# A nanobody against a helical face of a DUF3887 domain

A helical glutamate, met by arginine and tyrosine side chains of the starting nanobody, marks this site on a DUF3887 domain-containing protein from unclassified Alcaligenaceae. Every structure and binding outcome described here is computed, and none has been measured.

Target sequence: MTSSKSPALSLYRPSHMLYRLFGCLVLLAAFATAPMAQTGGTADQPIVQDLLESIAQNDYPRFISQGTPAFAEVGEPQFTQVANTVSPRLQQGYTVQYLGNLQQQGLDISVWKVSFADQGDDLLATLNVREGRVGGFFLR

Starting nanobody: DVQLQASGGGSVQAGGSLRLSCVASQNILNFYLMGWYRQVPGSQRERVALIDDKESEYAGSVEGRFTISRDNAKNSIYLQMNNLKPEDSAVYYCRAIGKKDYWGQGTQVTVSS

Computed backbone of the complex, before any changes:
């Protein structure tokens, strides 16, 4: 078992805490070998989507796989409780829209609107990435 | 259920060292996030160090002085505490976080000036 456990799925509290070779597929894998640039901004979108898919599939090991140890601090029971609540909506389809970045206590936080195919309420997602690792992720 | 037994606390003078141990009653280290936390009377428990199967992470106040480690064969984690300061005095608890959340009983560390 690989990764840190998440305090971030607690919608309440953050914890106290990223290919070739090839052909066309090689070119796509080459994007994966690009130098680690800045975190935040629209560059975080693949991470936000992977985290949301992990929730949609109730897949805790996947959810924490890119995170710091502190990211996993909330543990699997709290993740499962959140997943049971939002997974049905995520499974029907969703999109994410980048809203901007915040700077808080030295953290660079990307902010995303999650819109659902069921046309119900939107959710706000926030993501902090540190040195290619998920430090925090919150849904509201 | 898993039981966690912390030991190795004691009294030392500032600048001294201690090594804490935490033994789990079952083979859980590969499946649980392990950590050390500490608490002074009247305060909430604060994170000191975390370790999983890949890496460790430390609170800023102890980084460079404390080292967390694990030994899967003994179902144990350790906290090597060097260059201890009076503000490190606390009850130290080990914790296992995974499918369930387990806490040890704690071991007292007292650092005198």

Numbering is sequential along each chain and follows no antibody scheme. That glutamate, target Glu73, forms salt bridges with binder Arg47 and Arg95 and a hydrogen bond with binder Tyr37. Nearby, CDR2 covers target Pro69 and Ala70, and CDR3 reaches target Glu76. Mutations are always in the binder, and each step is made from and compared with the best design so far.

## CDR1 and CDR2 along the helical face

In step 1, Leu29Ser raises predicted affinity. Neither side chain at this CDR1 position holds a steady target contact, but the pose shifts, and binder Tyr32 now packs against target Tyr60 and Ile64 and hydrogen-bonds to Glu76. The benefit therefore seems indirect. Ser29 is carried forward.

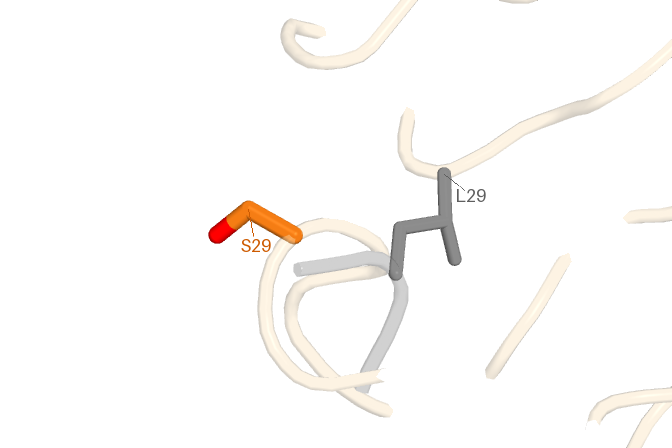
Leu29Ser, with the old side chain gray and the new one orange; target residues, blue in the close-ups, are too distant to appear here. Throughout, dashed lines are the polar contacts of just the one model drawn; the discussion ignores those that don't recur across predictions.

Glu57Asp, step 2, is expected to hurt. In CDR2, Glu57 lies against target Pro69, hydrogen-bonds to the Ala70 backbone and pairs with Arg130. In a shifted pose, Asp57 keeps only the Pro69 contact. The charge is the same, so the shorter reach is the likely cause, and Glu57 stays.

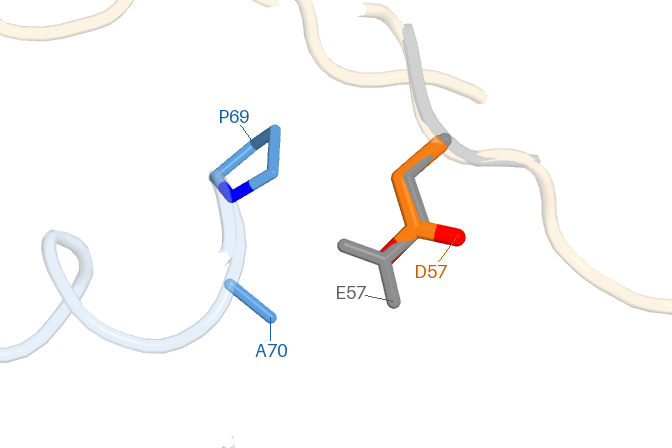
Glu57Asp near target Pro69 and Ala70, with the old binder laid onto the new pose.

Step 3, Tyr32Val/Asp52Ile, ranks far lower. Tyr32 had covered target Tyr60, Pro61 and Ile64 and bonded to Glu76, while Asp52 only grazed Pro69. Valine lacks both ring and hydroxyl, but the variant cannot be docked reliably, and neither mutation can be singled out.

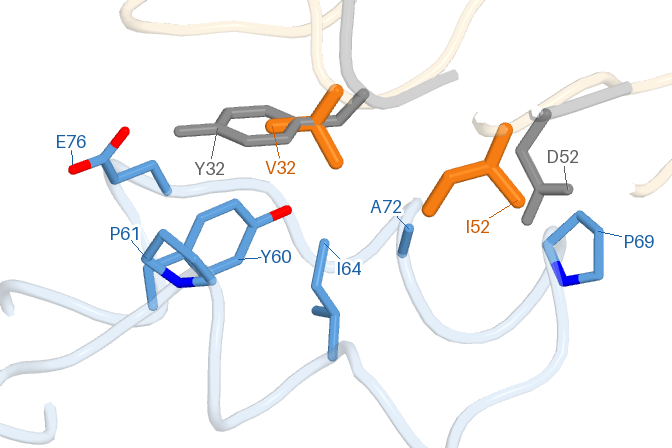
Tyr32Val/Asp52Ile with target Tyr60, Pro61, Ile64, Pro69, Ala72 and Glu76.

With Glu55Trp/Lys99Tyr in step 4, predicted affinity falls sharply. Binder Glu55 had rested on target Pro69 and formed a salt bridge with Arg133, and Lys99 had brushed Pro77. Two charged residues become bulky aromatics, and the model finds no dependable placement to show which matters.

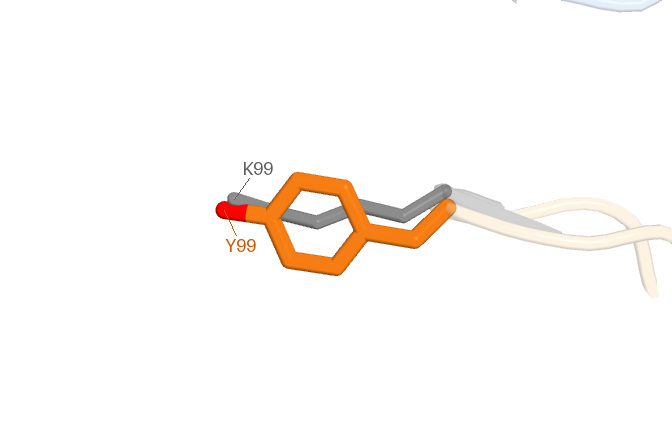
Lys99Tyr laid onto the earlier pose, with no target residue near enough to draw.

Leu33Phe/Glu57Leu, step 5, is computed to be highly unfavorable, and its binding mode is unresolved. Binder Leu33 had sat against target Pro69, Ala72 and Glu73, where phenylalanine may be too large. Leucine at 57 also cannot make the glutamate's polar bonds to Ala70 and Arg130.

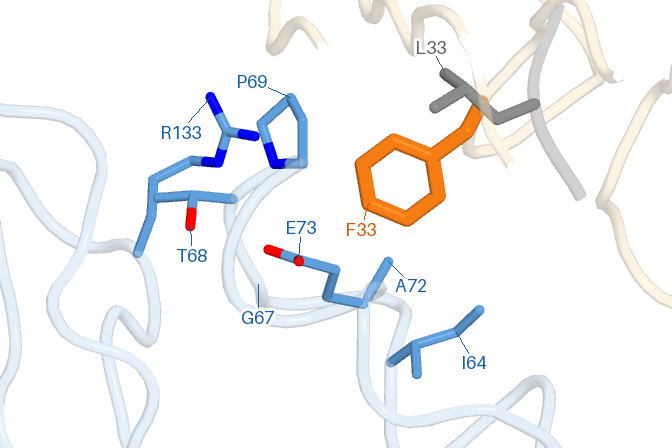
Leu33Phe among target Ile64, Gly67, Thr68, Pro69, Ala72, Glu73 and Arg133.

Step 6, Tyr32Arg/Glu57Trp, is predicted to be strongly deleterious. It puts a charge where the tyrosine met a largely hydrophobic target patch and removes the carboxylate that reached Ala70 and Arg130. Either could be responsible, as no trustworthy complex emerges. None of these paired mutations is kept.

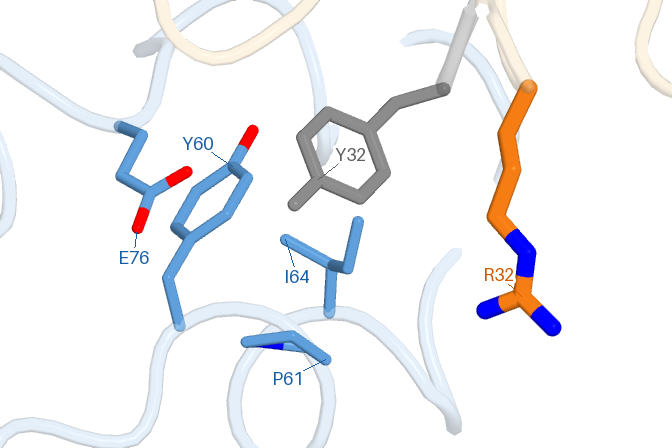
Tyr32Arg laid onto the earlier pose, beside target Tyr60, Pro61, Ile64 and Glu76.

## The surface over Pro69 and Ala72

Ile51Leu is predicted to be neutral in step 7. The pose moves, but neither isomer at this CDR2 position makes a lasting contact with the target. The best design so far is unchanged.

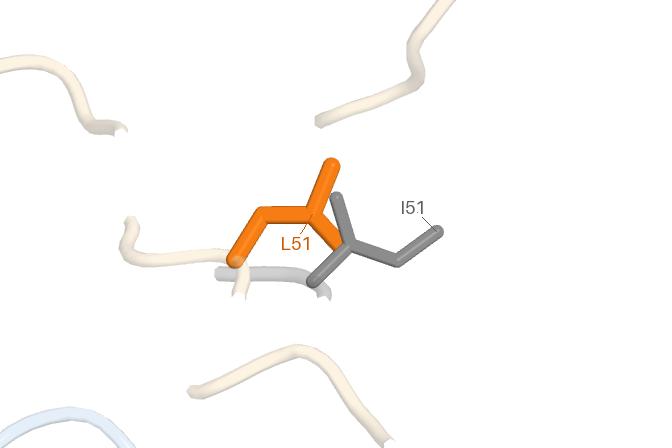
Ile51Leu, with no target residue close enough to be shown.

In step 8, Leu33Ala/Ile51Leu ranks higher. Where Leu33 pressed on target Pro69, Ala72 and Glu73, Ala33 only skims the first two, and Leu51 now lightly touches Pro69. As the pose shifts, binder Lys54 and Glu55 gain packing against target Arg133, and binder Ile97 against Ala72. Since Ile51Leu alone was neutral, the smaller residue at 33 probably lets the surrounding loops settle, although the two mutations may cooperate. Both are carried forward.

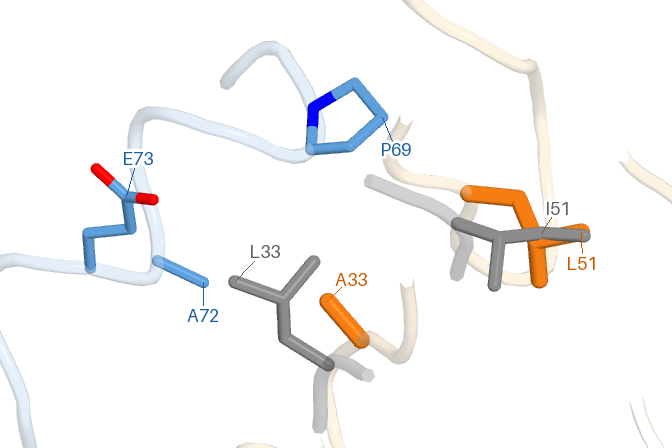
Leu33Ala/Ile51Leu with target Pro69, Ala72 and Glu73.

Leu51Tyr/Ile97Trp, step 9, is expected to hurt badly. Tyr51, like the leucine, scarcely meets target Pro69. In CDR3, Trp97 retains the isoleucine's packing on Ala72 and Glu73 and adds a hydrogen bond to the Ala72 backbone, while binder Asp52 pairs with target Arg133. However, target Glu76 loses its hydrogen bond from Tyr32 and its packing with Lys99. The added bulk may disturb that edge of the interface, and the pair is dropped.

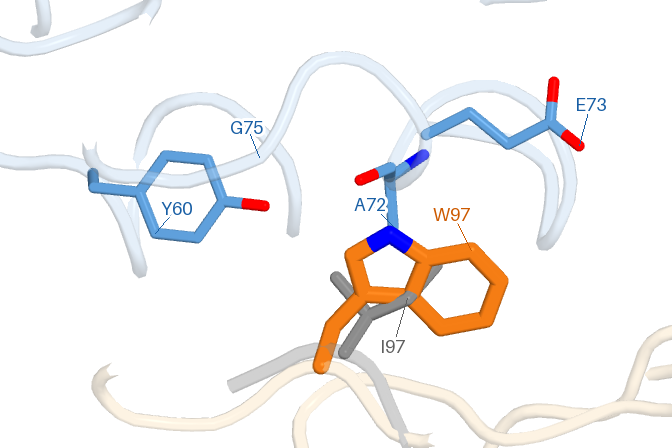
Ile97Trp near target Tyr60, Ala72, Glu73 and Gly75, with the old binder laid onto the new pose.

## The Arg133 and Glu76 flanks

Step 10, Glu55Gln, leaves predicted affinity about the same. Glutamine still lies against target Pro69 and Arg133, and a hydrogen bond replaces the salt bridge to the arginine. Binder Lys99 also stops packing on Glu76. A polar group of this length appears sufficient without the charge, but Glu55 is retained.

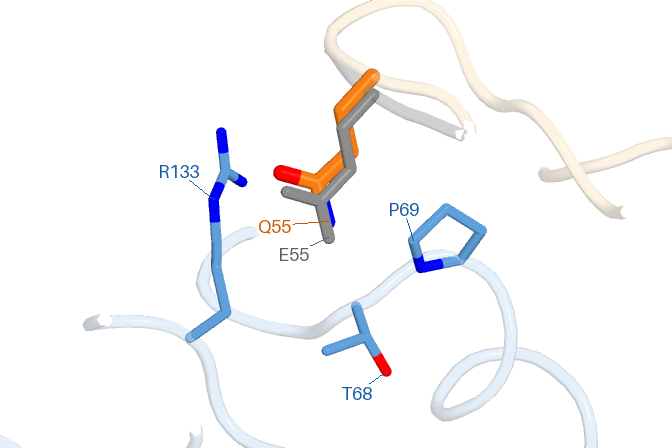
Glu55Gln beside target Thr68, Pro69 and Arg133.

Ile97Arg ranks much lower in step 11. Arginine hydrogen-bonds to the backbone of target Ala72 and Glu73, but gives up packing on Ala72 and forms no salt bridge. In the shifted pose, binder Glu55 reaches target Arg130 and binder Glu57 meets Thr68. Meanwhile, Leu50 leaves target Glu73, and Glu76 again loses the Tyr32 bond and Lys99 packing. A compact hydrophobic residue seems to suit 97 better than a long one, so isoleucine stays.

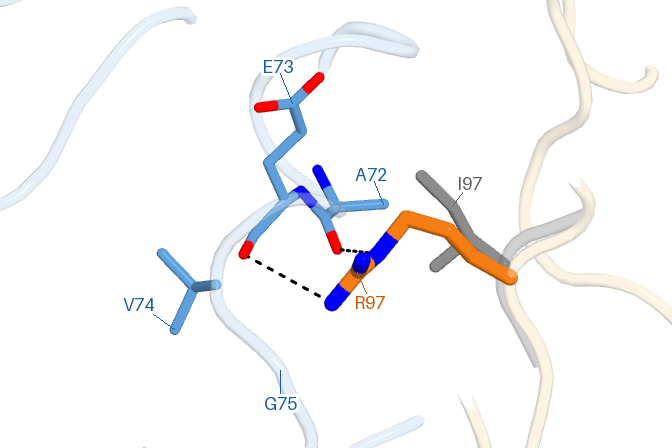
Ile97Arg along target Ala72, Glu73, Val74 and Gly75, with the old binder laid onto the new pose.

In step 12, Asp52Ser/Glu55Met is computed to be unfavorable and is not adopted. The pose shifts, though Ser52 keeps the contact with target Pro69 and Met55 still lies on Pro69 and Arg133. Unlike glutamate or glutamine, methionine makes no polar bond to the arginine. That may explain the decline, but the serine could contribute.

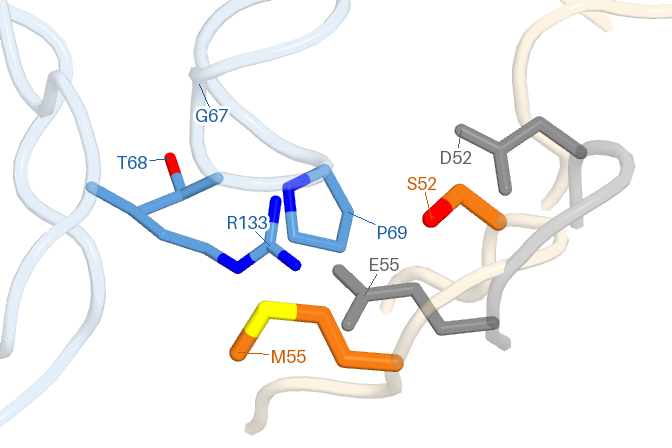
Asp52Ser/Glu55Met with target Gly67, Thr68, Pro69 and Arg133.

Predicted affinity drops steeply with Asp52Ile/Lys99Leu, step 13. Binder Asp52 had packed on target Pro69, and Lys99 had both packed and formed a salt bridge with Glu76. Leucine cannot supply that charge, but with the complex too uncertain to inspect, the effects remain inseparable. Both original residues stay.

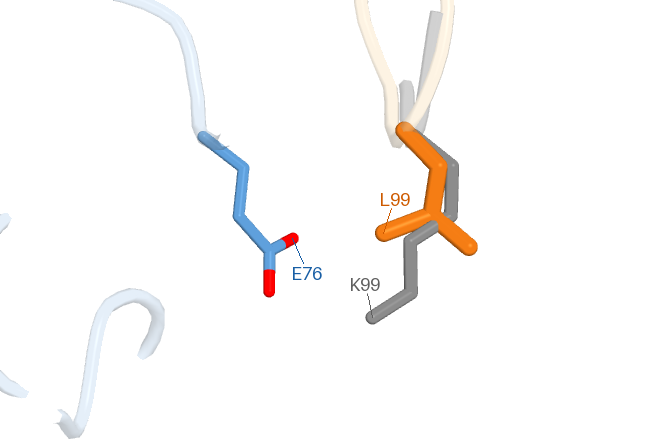
Lys99Leu laid onto the earlier pose, next to target Glu76.

## The Tyr60–Ile64 patch and the central contacts

Tyr32Trp, step 14, is predicted to be deleterious. Tryptophan covers target Pro61 as well as Tyr60 and Ile64, and binder Asp52 gains a salt bridge with Arg133. Yet the tyrosine's hydrogen bond to target Glu76 disappears, along with Lys99 packing there. Broader hydrophobic coverage apparently does not compensate for the hydroxyl, and Tyr32 remains.

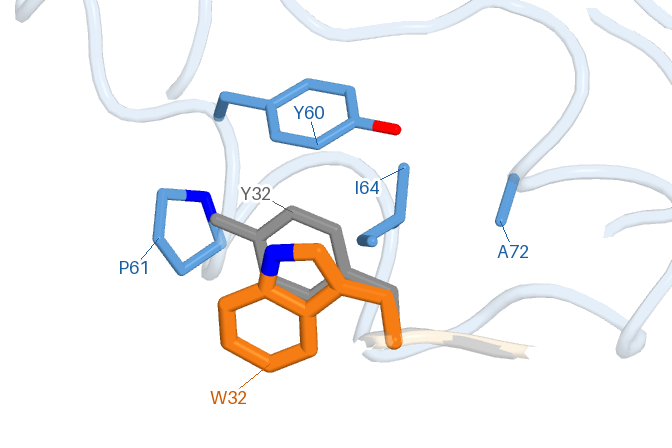
Tyr32Trp near target Tyr60, Pro61, Ile64 and Ala72, with the old binder laid onto the new pose.

Step 15, Leu50Ser/Asp52Ser, ranks far lower and is discarded. Binder Leu50 had spanned target Pro69, Ala70 and Glu73, with Asp52 alongside on Pro69. Serine at 50 plausibly strips away central hydrophobic packing, though this mutation is not isolated and no convincing pose is obtained.

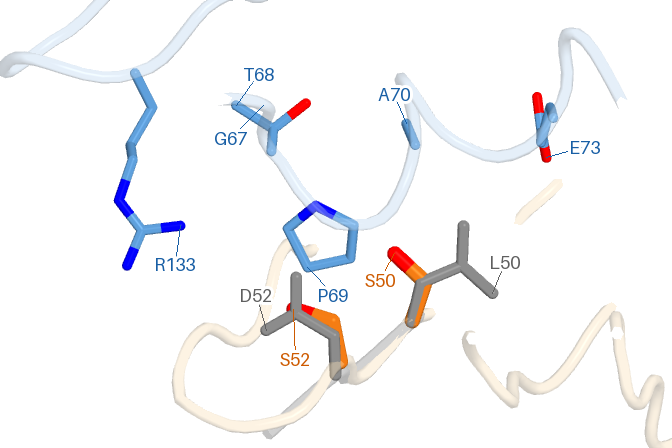
Leu50Ser/Asp52Ser laid onto the earlier pose, with target Gly67, Thr68, Pro69, Ala70, Glu73 and Arg133.

Tyr32Met/Arg95Lys, step 16, is expected to hurt substantially. Met32 touches target Pro61 and Ile64 but lacks the tyrosine's contacts with Tyr60 and Glu76, whereas Lys95 preserves the salt bridge to Glu73. The pose shifts, binder Asp52 pairs with Arg133, and Lys99 no longer packs on Glu76. The losses at 32 echo those of tryptophan, but a cost from the lysine cannot be excluded. Neither is kept.

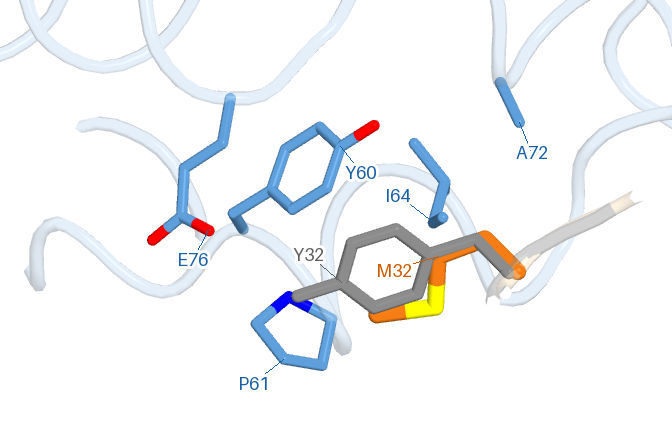
Tyr32Met with target Tyr60, Pro61, Ile64, Ala72 and Glu76.

## The whole interface

The best design overall is that of step 8, Leu29Ser/Leu33Ala/Ile51Leu. Its predicted binding is far better than that of the starting nanobody, and its interface is modelled with moderate confidence.

Final nanobody: DVQLQASGGGSVQAGGSLRLSCVASQNISNFYAMGWYRQVPGSQRERVALLDDKESEYAGSVEGRFTISRDNAKNSIYLQMNNLKPEDSAVYYCRAIGKKDYWGQGTQVTVSS

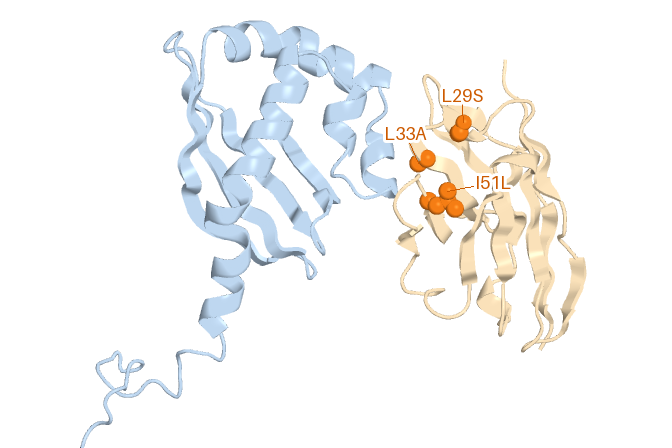
The final complex, with the target pale blue, the binder pale orange and the mutated side chains as orange spheres.

The predictions favor a binder that surrounds target Glu73 with Tyr37, Arg47 and Arg95, although none of these is varied alone. Target Pro69, Ala70 and Ala72 are best met by medium-sized aliphatic residues, Leu50 and Ile97, with a small residue at 33. Serine is preferred to leucine at 29, away from the target.

On one flank, the models favor tyrosine at 32, with its ring on target Tyr60 and Ile64 and its hydroxyl on Glu76, which also pairs with binder Lys99. On the other, they favor glutamate or glutamine at 55 for target Arg133, and the full length of glutamate at 57 for the Ala70 backbone.

They argue against long or bulky residues at 97, a shorter acid at 57 and replacement of Tyr32. Extra bonds are no guarantee of predicted improvement: backbone hydrogen bonds from position 97 and the salt bridge from binder Asp52 to target Arg133 appear only in lower-ranking variants, all of which lose the hydrogen bond between binder position 32 and target Glu76.